# Side-chain replacements in a minibinder against a response regulator

The target is a response regulator transcription factor from the Terrabacteria group.

Target sequence: MTVESPVVTEPHIRLLIVDDHPAVRKGLTSLLNNEPDMEVIAAVGSGEEAVAAARTTTPDVVLMDVSMPGMGGIEATRQLASAHPGLRVVMLTSFGGHKRLHTALENGAVGYLVKDATPQEILRTLRYVARF

Starting binder sequence: MKKLSSEELVQKSKELAKEIEEAGIIPGLKEEFFEMLEYAAEQGRSLVPGPIFLLPFAGKNEEALEKVDKLIELAIASQ

Computed backbone of the complex, before any changes:
């Protein structure tokens, strides 16, 4: 007896992680890849690498650290939003991160997370952003 | 779902931000958030992301989260 049901492909959120701290990249990659509707397709350590990675991958959502050396997260967000219409950028910020909300929106971010957010807070935000 | 105008979304987002701040979750939220909403409205930008920015401030407060969730759904439906 064999009955094949059609398999409906579930929505799949393709994520780019950008943070200059290897532990943050590893922790977020582990958390997000554990979810059935998510895949971390790259994790990079700088804004420059984020811009380069977006050209060669097809992320739906970027998690972008605000405070990085070099280009930094704000300028990287601006470049990504300009070059990739429809790409959604969520800023990652330290405790007290609401101080940068206006700047984040001005440069194309569609959400933000505090870095010590719980797993539940992270997943909820990413799922909403992906529907935007 | 009823679609919200940009003005209605701004007003509802401001009201919710005030409620979250009065619950004592994160001081200073409404000032920065209000500036963000006004800037986006002045530039003619979509305000759909506005209520998403409230999620970190709702924290673990279940009532605040429910209200933010509802407003996000209204904003998405209003695109």
């Amino acid at each position: 007896m064999t009955v094949e049901s059609p398999v409906v492909t579930e929505p799949h959120i393709r994520l780019l992680i950008v943070d200059d701290h290897p532990a943050v990249r590893k922790g977020l990659t582990s958390l997000l890849n554990n979810e059935p509707d998510m895949e971390v397709i790259a994790a990079v350590g700088s804004g420059e690498e984020a811009v380069a990675a977006a050209r060669t991958t097809t992320p739906d959502v970027v998690l972008m650290d605000v405070s990085m050396p070099g280009m930094g997260g704000i300028e990287a967000t601006r470049q990504l939003a300009s070059a990739h219409p429809g790409l959604r950028v969520v800023m990652l910020t330290s405790f007290g991160g609401h101080k940068r909300l206006h700047t984040a929106l001005e440069n194309g971010a569609v959400g933000y997370l505090v870095k010590d957010a719980t797993p539940q807070e992270i997943l909820r935000t990413l799922r909403y952003v992906a529907r935007f | 779902m009823k679609k919200l105008s940009s003005e209605e979304l701004v007003q509802k987002s401001k009201e919710l931000a005030k409620e979250i701040e009065e619950a004592g979750i994160i001081p200073g939220l409404k000032e920065e958030f209000f500036e963000m909403l006004e800037y986006a409205a002045e530039q003619g930008r979509s305000l759909v992301p506005g209520p998403i920015f409230l999620l970190p401030f709702a924290g673990k407060n279940e009532e605040a989260l429910e209200k933010v969730d509802k407003l996000i759904e209204l904003a998405i439906a209003s695109q």

All structures and binding outcomes here are predictions drawn from a modelled interface, not measurements.

## F53I and D69G

The first design replaces binder F53, which lies in helix 3 against target L101, A104, V110, G111 and Y112, and D69 in helix 4, which forms a salt bridge with target R124 and a hydrogen bond with Y128. As a result of F53I and D69G, predicted affinity is lost, and the starting binder remains the parent sequence. The variant cannot be placed reliably. Reduced packing or the missing carboxylate could be responsible.

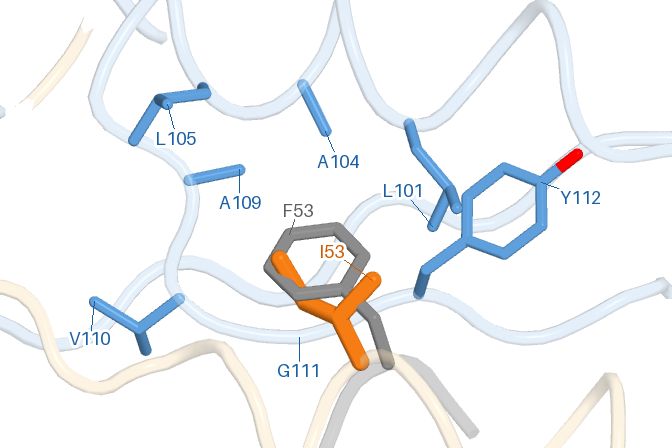
F53I beside target L101, A104, L105 and A109 to Y112, with the old side chain gray, the new one orange and target residues blue. These views use one predicted model apiece and draw its polar contacts as dashes; the description keeps to bonds found in a majority of the models.

## Y39N, S46N and F57Y

Binder Y39 in helix 2 contacts target H102 and hydrogen-bonds to E106, loop residue S46 grazes target F132, and F57 in helix 3 meets target H98, L101 and Y112. In short, these replacements likely leave binding unchanged, and they are not retained. N46 gains contact with target F132, perhaps offsetting losses elsewhere: N39 disengages, Y57 keeps only target Y112, and binder E32 loosens.

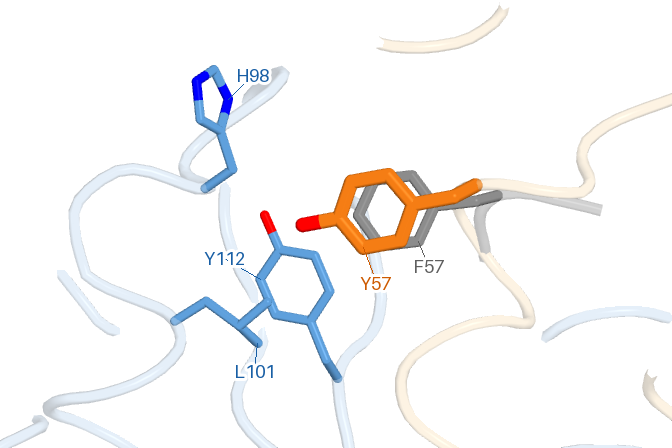
F57Y with target H98, L101 and Y112.

## Y39F and F53M

Y39F removes the hydroxyl that bonds to target E106, while F53M exchanges the ring lying between target L101 and Y112 for a flexible chain. Next to the parent sequence, this variant is predicted to bind better, and it becomes the new parent. F39 still rests against target H102 and E106. M53 gives up target A104 but reaches L105 and A109, so methionine may follow this nonpolar surface more closely, although either replacement could supply the gain.

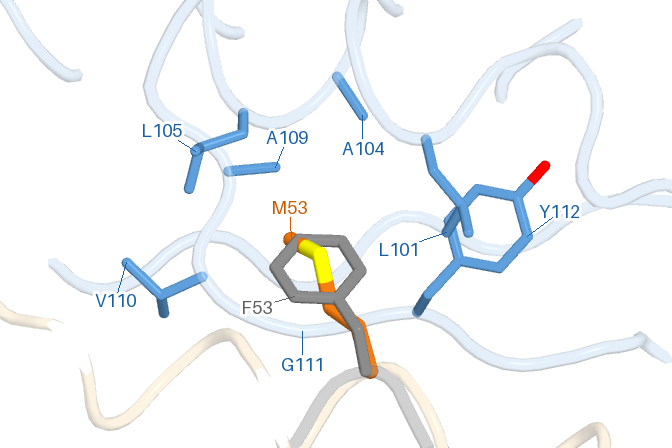
F53M with target L101, A104, L105 and A109 to Y112.

## F34D, M36I and I76F

In binder helix 2, F34 has no stable target contact and M36 covers target L101, H102 and L105; I76 in helix 4 meets target R131. With these replacements, much predicted affinity is lost, and the parent sequence stands. No dependable complex emerges, so the cause cannot be read from contacts.

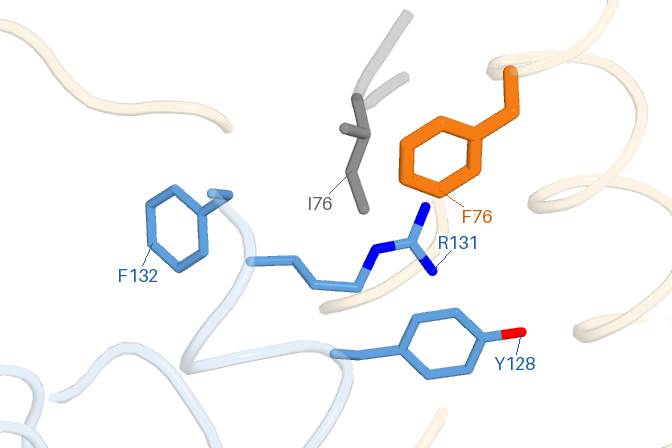
I76F with target Y128, R131 and F132, the variant superimposed on the earlier design's pose.

## P49S and I72M

Binder P49 in helix 3 sits against target V110 and F132, and I72 in helix 4 against target Y128. The verdict on P49S and I72M is likely far worse binding, and both are discarded. The bound arrangement is uncertain, but polar serine may be a poor substitute for a rigid ring between hydrophobic partners.

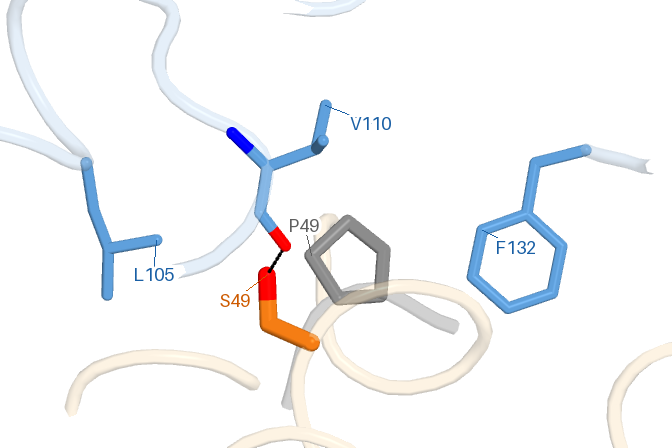
P49S with target L105, V110 and F132.

## M36L and I76Y

This design branches the binder side chain over target L101, H102 and L105, and puts tyrosine at the position facing target R131. Compared with the parent sequence, it is expected to bind far worse and is dropped. Without a trustworthy model of the complex, the loss cannot be assigned to either replacement.

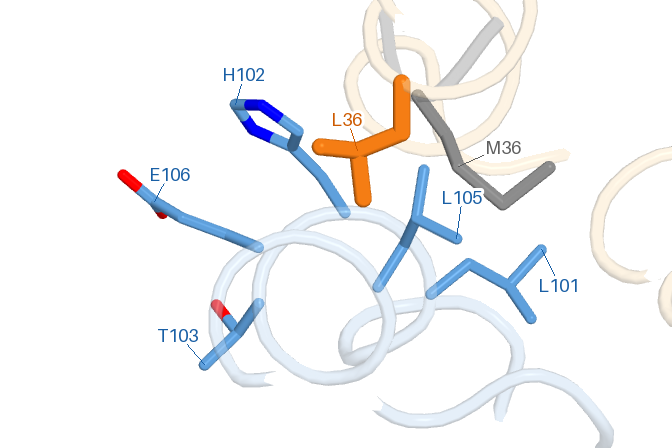
M36L with target L101, H102, T103, L105 and E106, the variant overlaid on the earlier design's pose.

## S6T and E35K

Binder S6 in helix 1 makes no lasting target contact, and E35 in helix 2 only brushes target H102. Through S6T and E35K, predicted affinity is gained, and both enter the parent sequence. K35 now lies against target H102 while T6 stays uninvolved, suggesting, without isolating the effect, that lysine's longer chain adds useful packing.

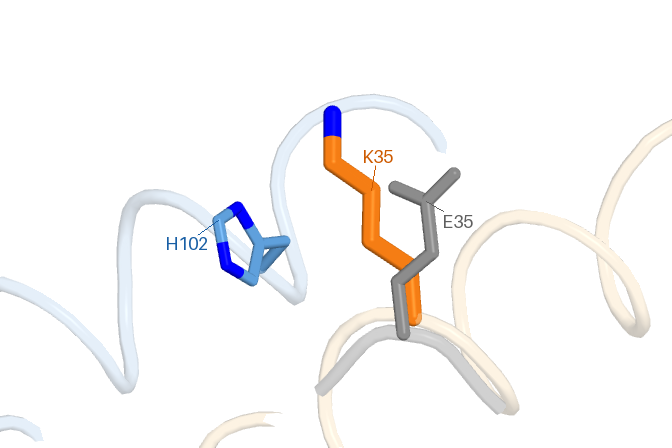
E35K with target H102.

## G59A and L74A

Alanine replaces binder G59 in helix 3, which scarcely reaches target E121, and L74 in helix 4, which is outside the interface. In brief, better binding is likely, and both are carried forward. A59 contacts target E121, and binder Q79 picks up target F132. The added methyl may both fill space and steady the helix, though L74A could also contribute.

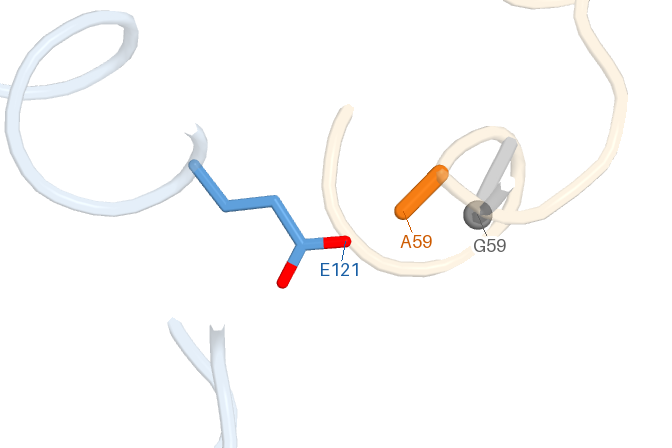
G59A with target E121.

## M1P and M36V

The binder's terminal M1 has no regular partner, whereas M36 spans target L101, H102 and L105. Beside the parent sequence, the variant is predicted to bind about equally well and is not adopted. V36 keeps the same partners, and binder F39 gains target L105. Because valine appears tolerated, branching alone cannot explain the earlier results with isoleucine and leucine.

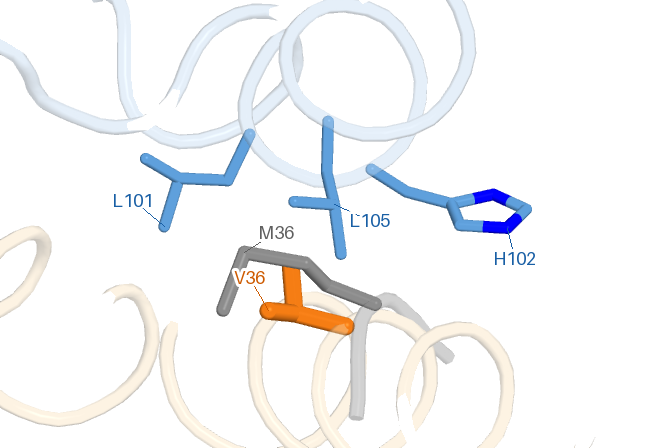
M36V with target L101, H102 and L105.

## F34D, R45K and A64L

Binder loop residue R45 hydrogen-bonds to the backbone of target L105, while F34 and A64, in helices 2 and 4, lack persistent target contacts. As a result of these replacements, computed affinity is gained, and the design becomes the parent sequence. None of the new residues engages the target steadily, and target F132 trades binder Q79 for I52. The contacts do not explain the improvement.

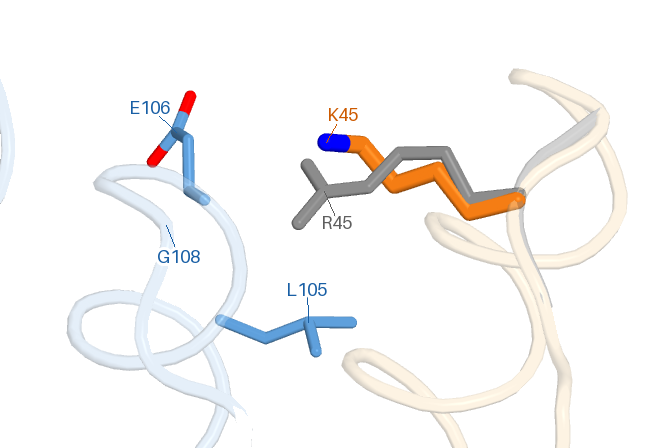
R45K with target L105, E106 and G108.

## A59L and L65A

A59L enlarges the binder residue touching target E121, and L65A shortens the helix 4 residue lying along target R124. The short reading is likely far worse binding, so neither is kept. L59 still meets target E121, but A65 hardly reaches target R124, and binder F33, I52 and L55 shed contacts. Lost support for the arginine or crowding at position 59 may shift the binder.

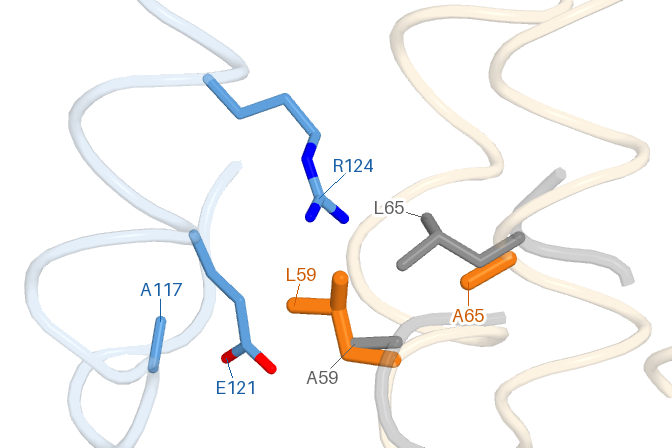
A59L and L65A with target A117, E121 and R124.

## E32P and P56E

Binder E32 in helix 2 touches target K99, L101 and H102, bonding to the H102 backbone, and P56 in helix 3 rests on target Y112. Relative to the parent sequence, this variant is modelled to bind worse and is set aside. P32 retains only target K99. E56 moves to target L113 and V114 and bonds to the V114 backbone, but approaches target E121. Charge repulsion and the lost bond at position 32 plausibly outweigh that gain.

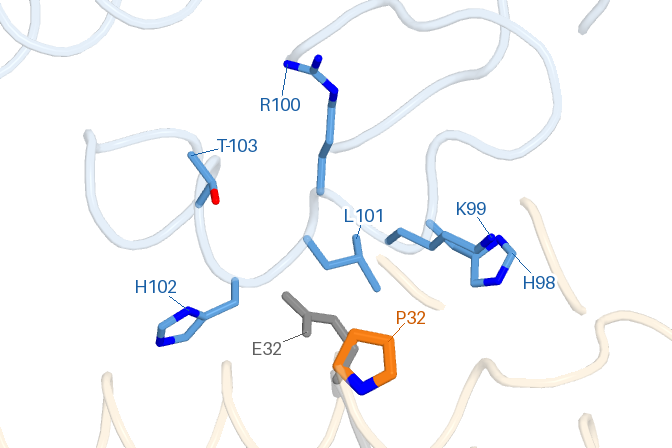
E32P with target H98 to T103.

## P27N and I76H

Binder loop residue P27 bonds through its backbone to target H98, and I76 adjoins target R131. With P27N and I76H, predicted affinity falls sharply, leaving the parent sequence in place. N27 preserves the bond and H76 adds target F132, but binder F33 and P49 lose target L101 and L105, respectively. A looser loop or a polar ring in nonpolar surroundings might be the cost.

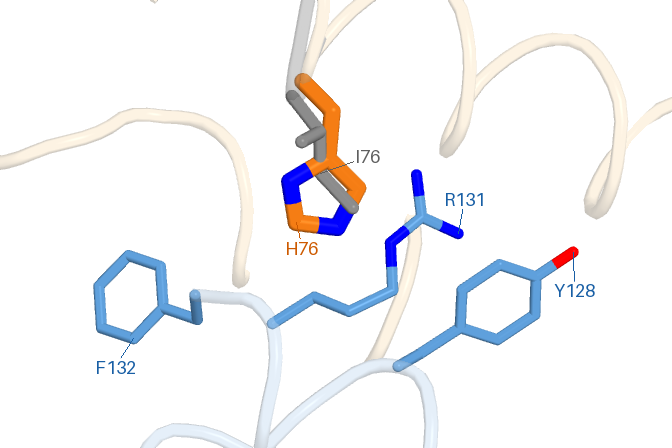
I76H with target Y128, R131 and F132.

## F57Y and E73M

Binder F57 contacts target H98, L101 and Y112, while E73 in helix 4 touches target Y128 and pairs with R131. The summary for F57Y and E73M is likely worse binding, and neither is retained. Y57 bonds to the backbone of target G97 but leaves Y112, M73 keeps only target Y128, and binder I76 loses target R131. Since F57Y earlier appeared in a neutral design, the missing salt bridge is the likelier cause.

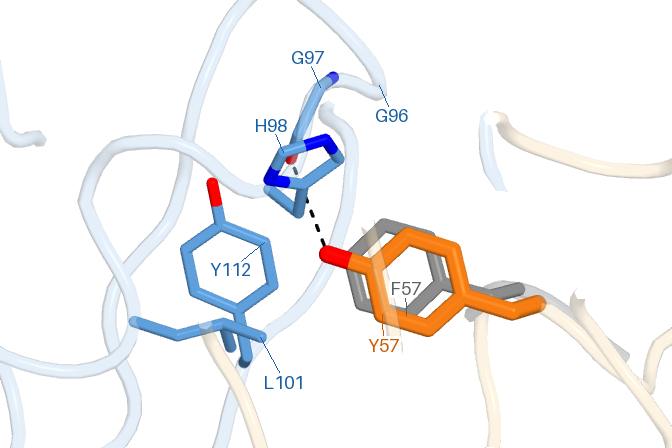
F57Y with target G96, G97, H98, L101 and Y112.

## E32P and A40V

Proline again replaces the binder glutamate bonded to target H102, now alongside valine at A40, a helix 2 residue that skims target L105. Against the parent sequence, the design is predicted to bind far worse and is rejected. V40 reaches target L105, but P32 touches only target H98, and binder F39 and P49 lose contacts. Proline cannot reproduce the side-chain hydrogen bond and may distort helix 2.

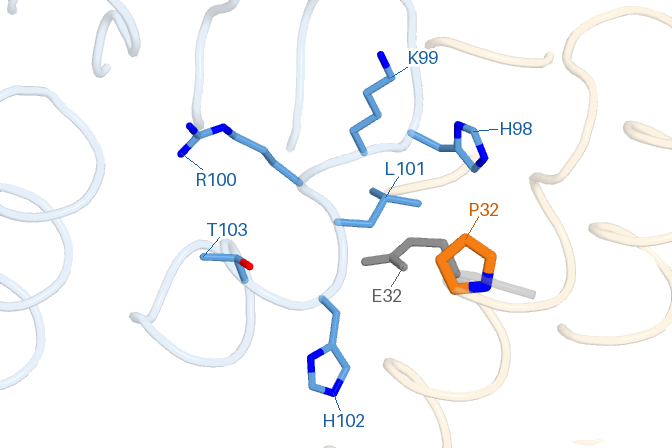
E32P with target H98, K99, R100, L101, H102 and T103.

## G28R, K45R and I72L

In the binder's loops, G28 grazes target H98 and K45 has no steady partner; I72 lies against target Y128. Following these replacements, expected affinity is lost, and the parent sequence is unchanged. R28 adds little, R45 restores the bond to target L105, L72 adds target F132, and binder K60 pairs with target E121. However, binder L29 loses target H98, and E32 trades target K99 and L101 for H98, which may matter more.

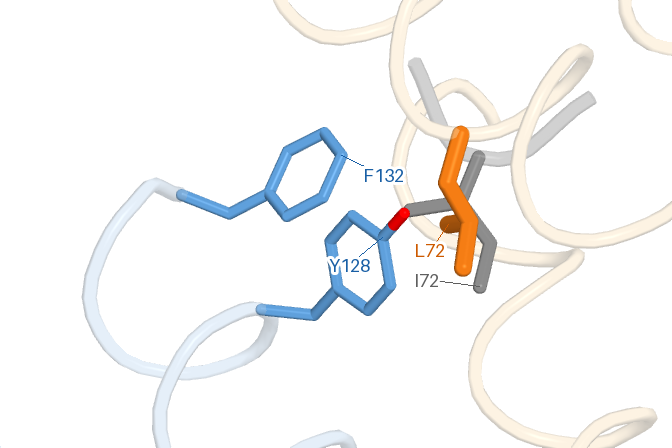
I72L with target Y128 and F132.

## L29Y and M36Q

Both positions belong to binder helix 2, with L29 on target H98 and M36 on target L101, H102 and L105. Put briefly, far worse binding is likely, and the design is discarded. Y29 shifts to target L101, Q36 keeps only target L105, and binder P27 and E32 lose contacts. A polar amide probably suits the target leucines poorly, and tyrosine may displace its neighbours.

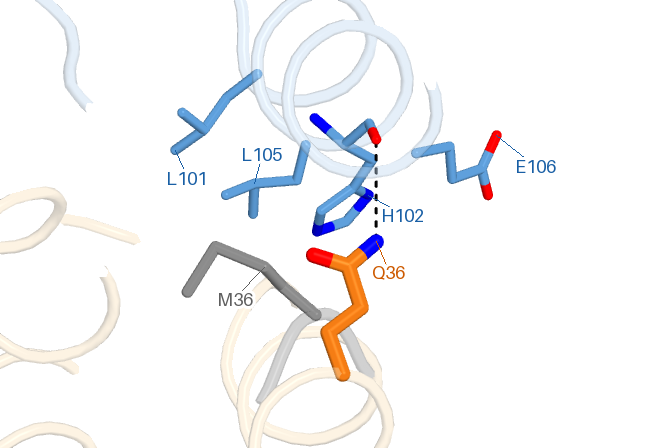
M36Q with target L101, H102, L105 and E106.

## F33M and I76F

Binder F33 in helix 2 touches target L101, and I76 touches target R131. Next to the parent sequence, this variant is predicted to bind better and takes its place. F76 spreads across target Y128, R131 and F132, a plausible setting for an aromatic ring. M33 withdraws and some packing is lost elsewhere, but binder E32 gains hydrogen bonds to target L101 and H102. Either replacement may help. With both F34D and I76F now accepted, M36I becomes the main suspect in their earlier combination.

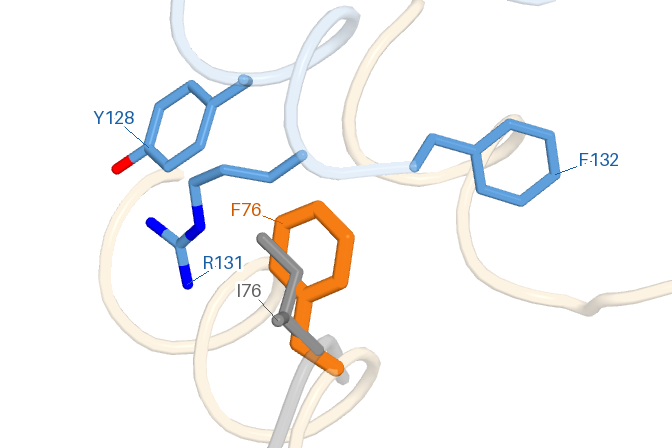
I76F with target Y128, R131 and F132.

## I52T and E73D

Binder I52 in helix 3 lies against target Y128 and V129, and E73 forms a salt bridge with target R131. As a result of I52T and E73D, a large amount of predicted affinity is lost, and neither is kept. D73 preserves the bridge, whereas T52 leaves its partners for target F132, which binder S46 loses. Weaker hydrophobic packing at position 52 seems the likelier explanation.

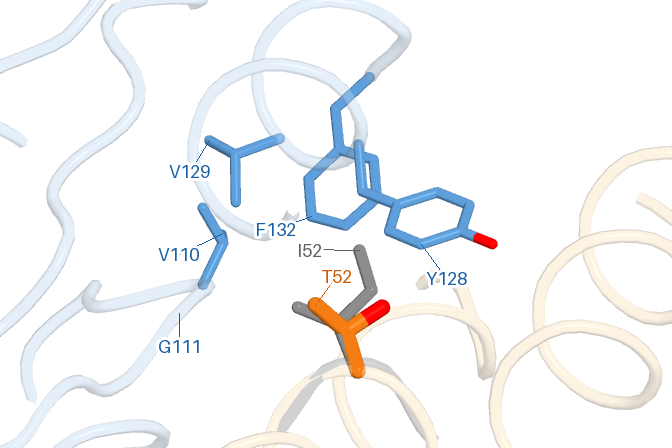
I52T with target V110, G111, Y128, V129 and F132.

## The accumulated replacements

The best design carries S6T, F33M, F34D, E35K, Y39F, R45K, F53M, G59A, A64L, L74A and I76F. Its interface is modelled with confidence, and it is predicted to bind far better than the starting binder.

Final binder sequence: MKKLSTEELVQKSKELAKEIEEAGIIPGLKEEMDKMLEFAAEQGKSLVPGPIMLLPFAAKNEELLEKVDKLIEAAFASQ

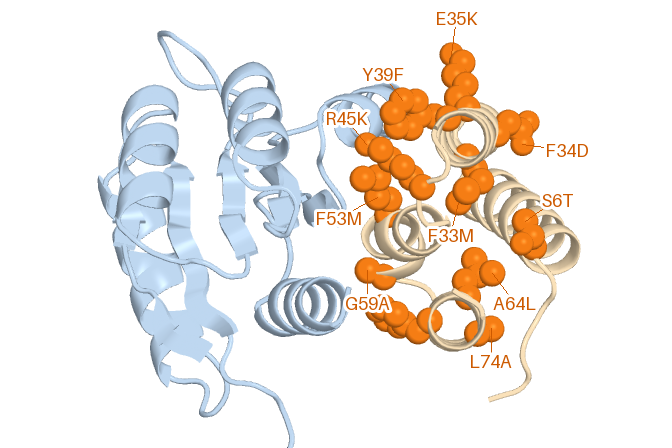
The final complex, with the target pale blue, the binder pale orange and side chains that differ from the start as orange spheres.

The predictions favor a hydrophobic centre, with binder M36, F39, P49, M53, P56 and F57 covering target L101, L105, V110 and Y112. Valine also appears acceptable at position 36. Beside this centre, binder I52, I72 and F76 supply nonpolar packing around target Y128, V129 and F132. Acidic binder residues provide the main polar anchors: E32 at the backbone of target L101 and H102, D69 at target R124, and E73 at target R131. At the margins, the favored designs place binder K35 on target H102, a small A59 on target E121, and L65 along target R124.

Because the replacements come in groups, individual preferences remain inferences. Within that limit, the predictions favor avoiding proline at binder position 32, polar residues at 36, 49 and 52, isoleucine or leucine at 36, and tyrosine or histidine at 76. They also argue against placing an acid near target E121, removing the salt bridges, or gaining new contacts at the expense of established packing.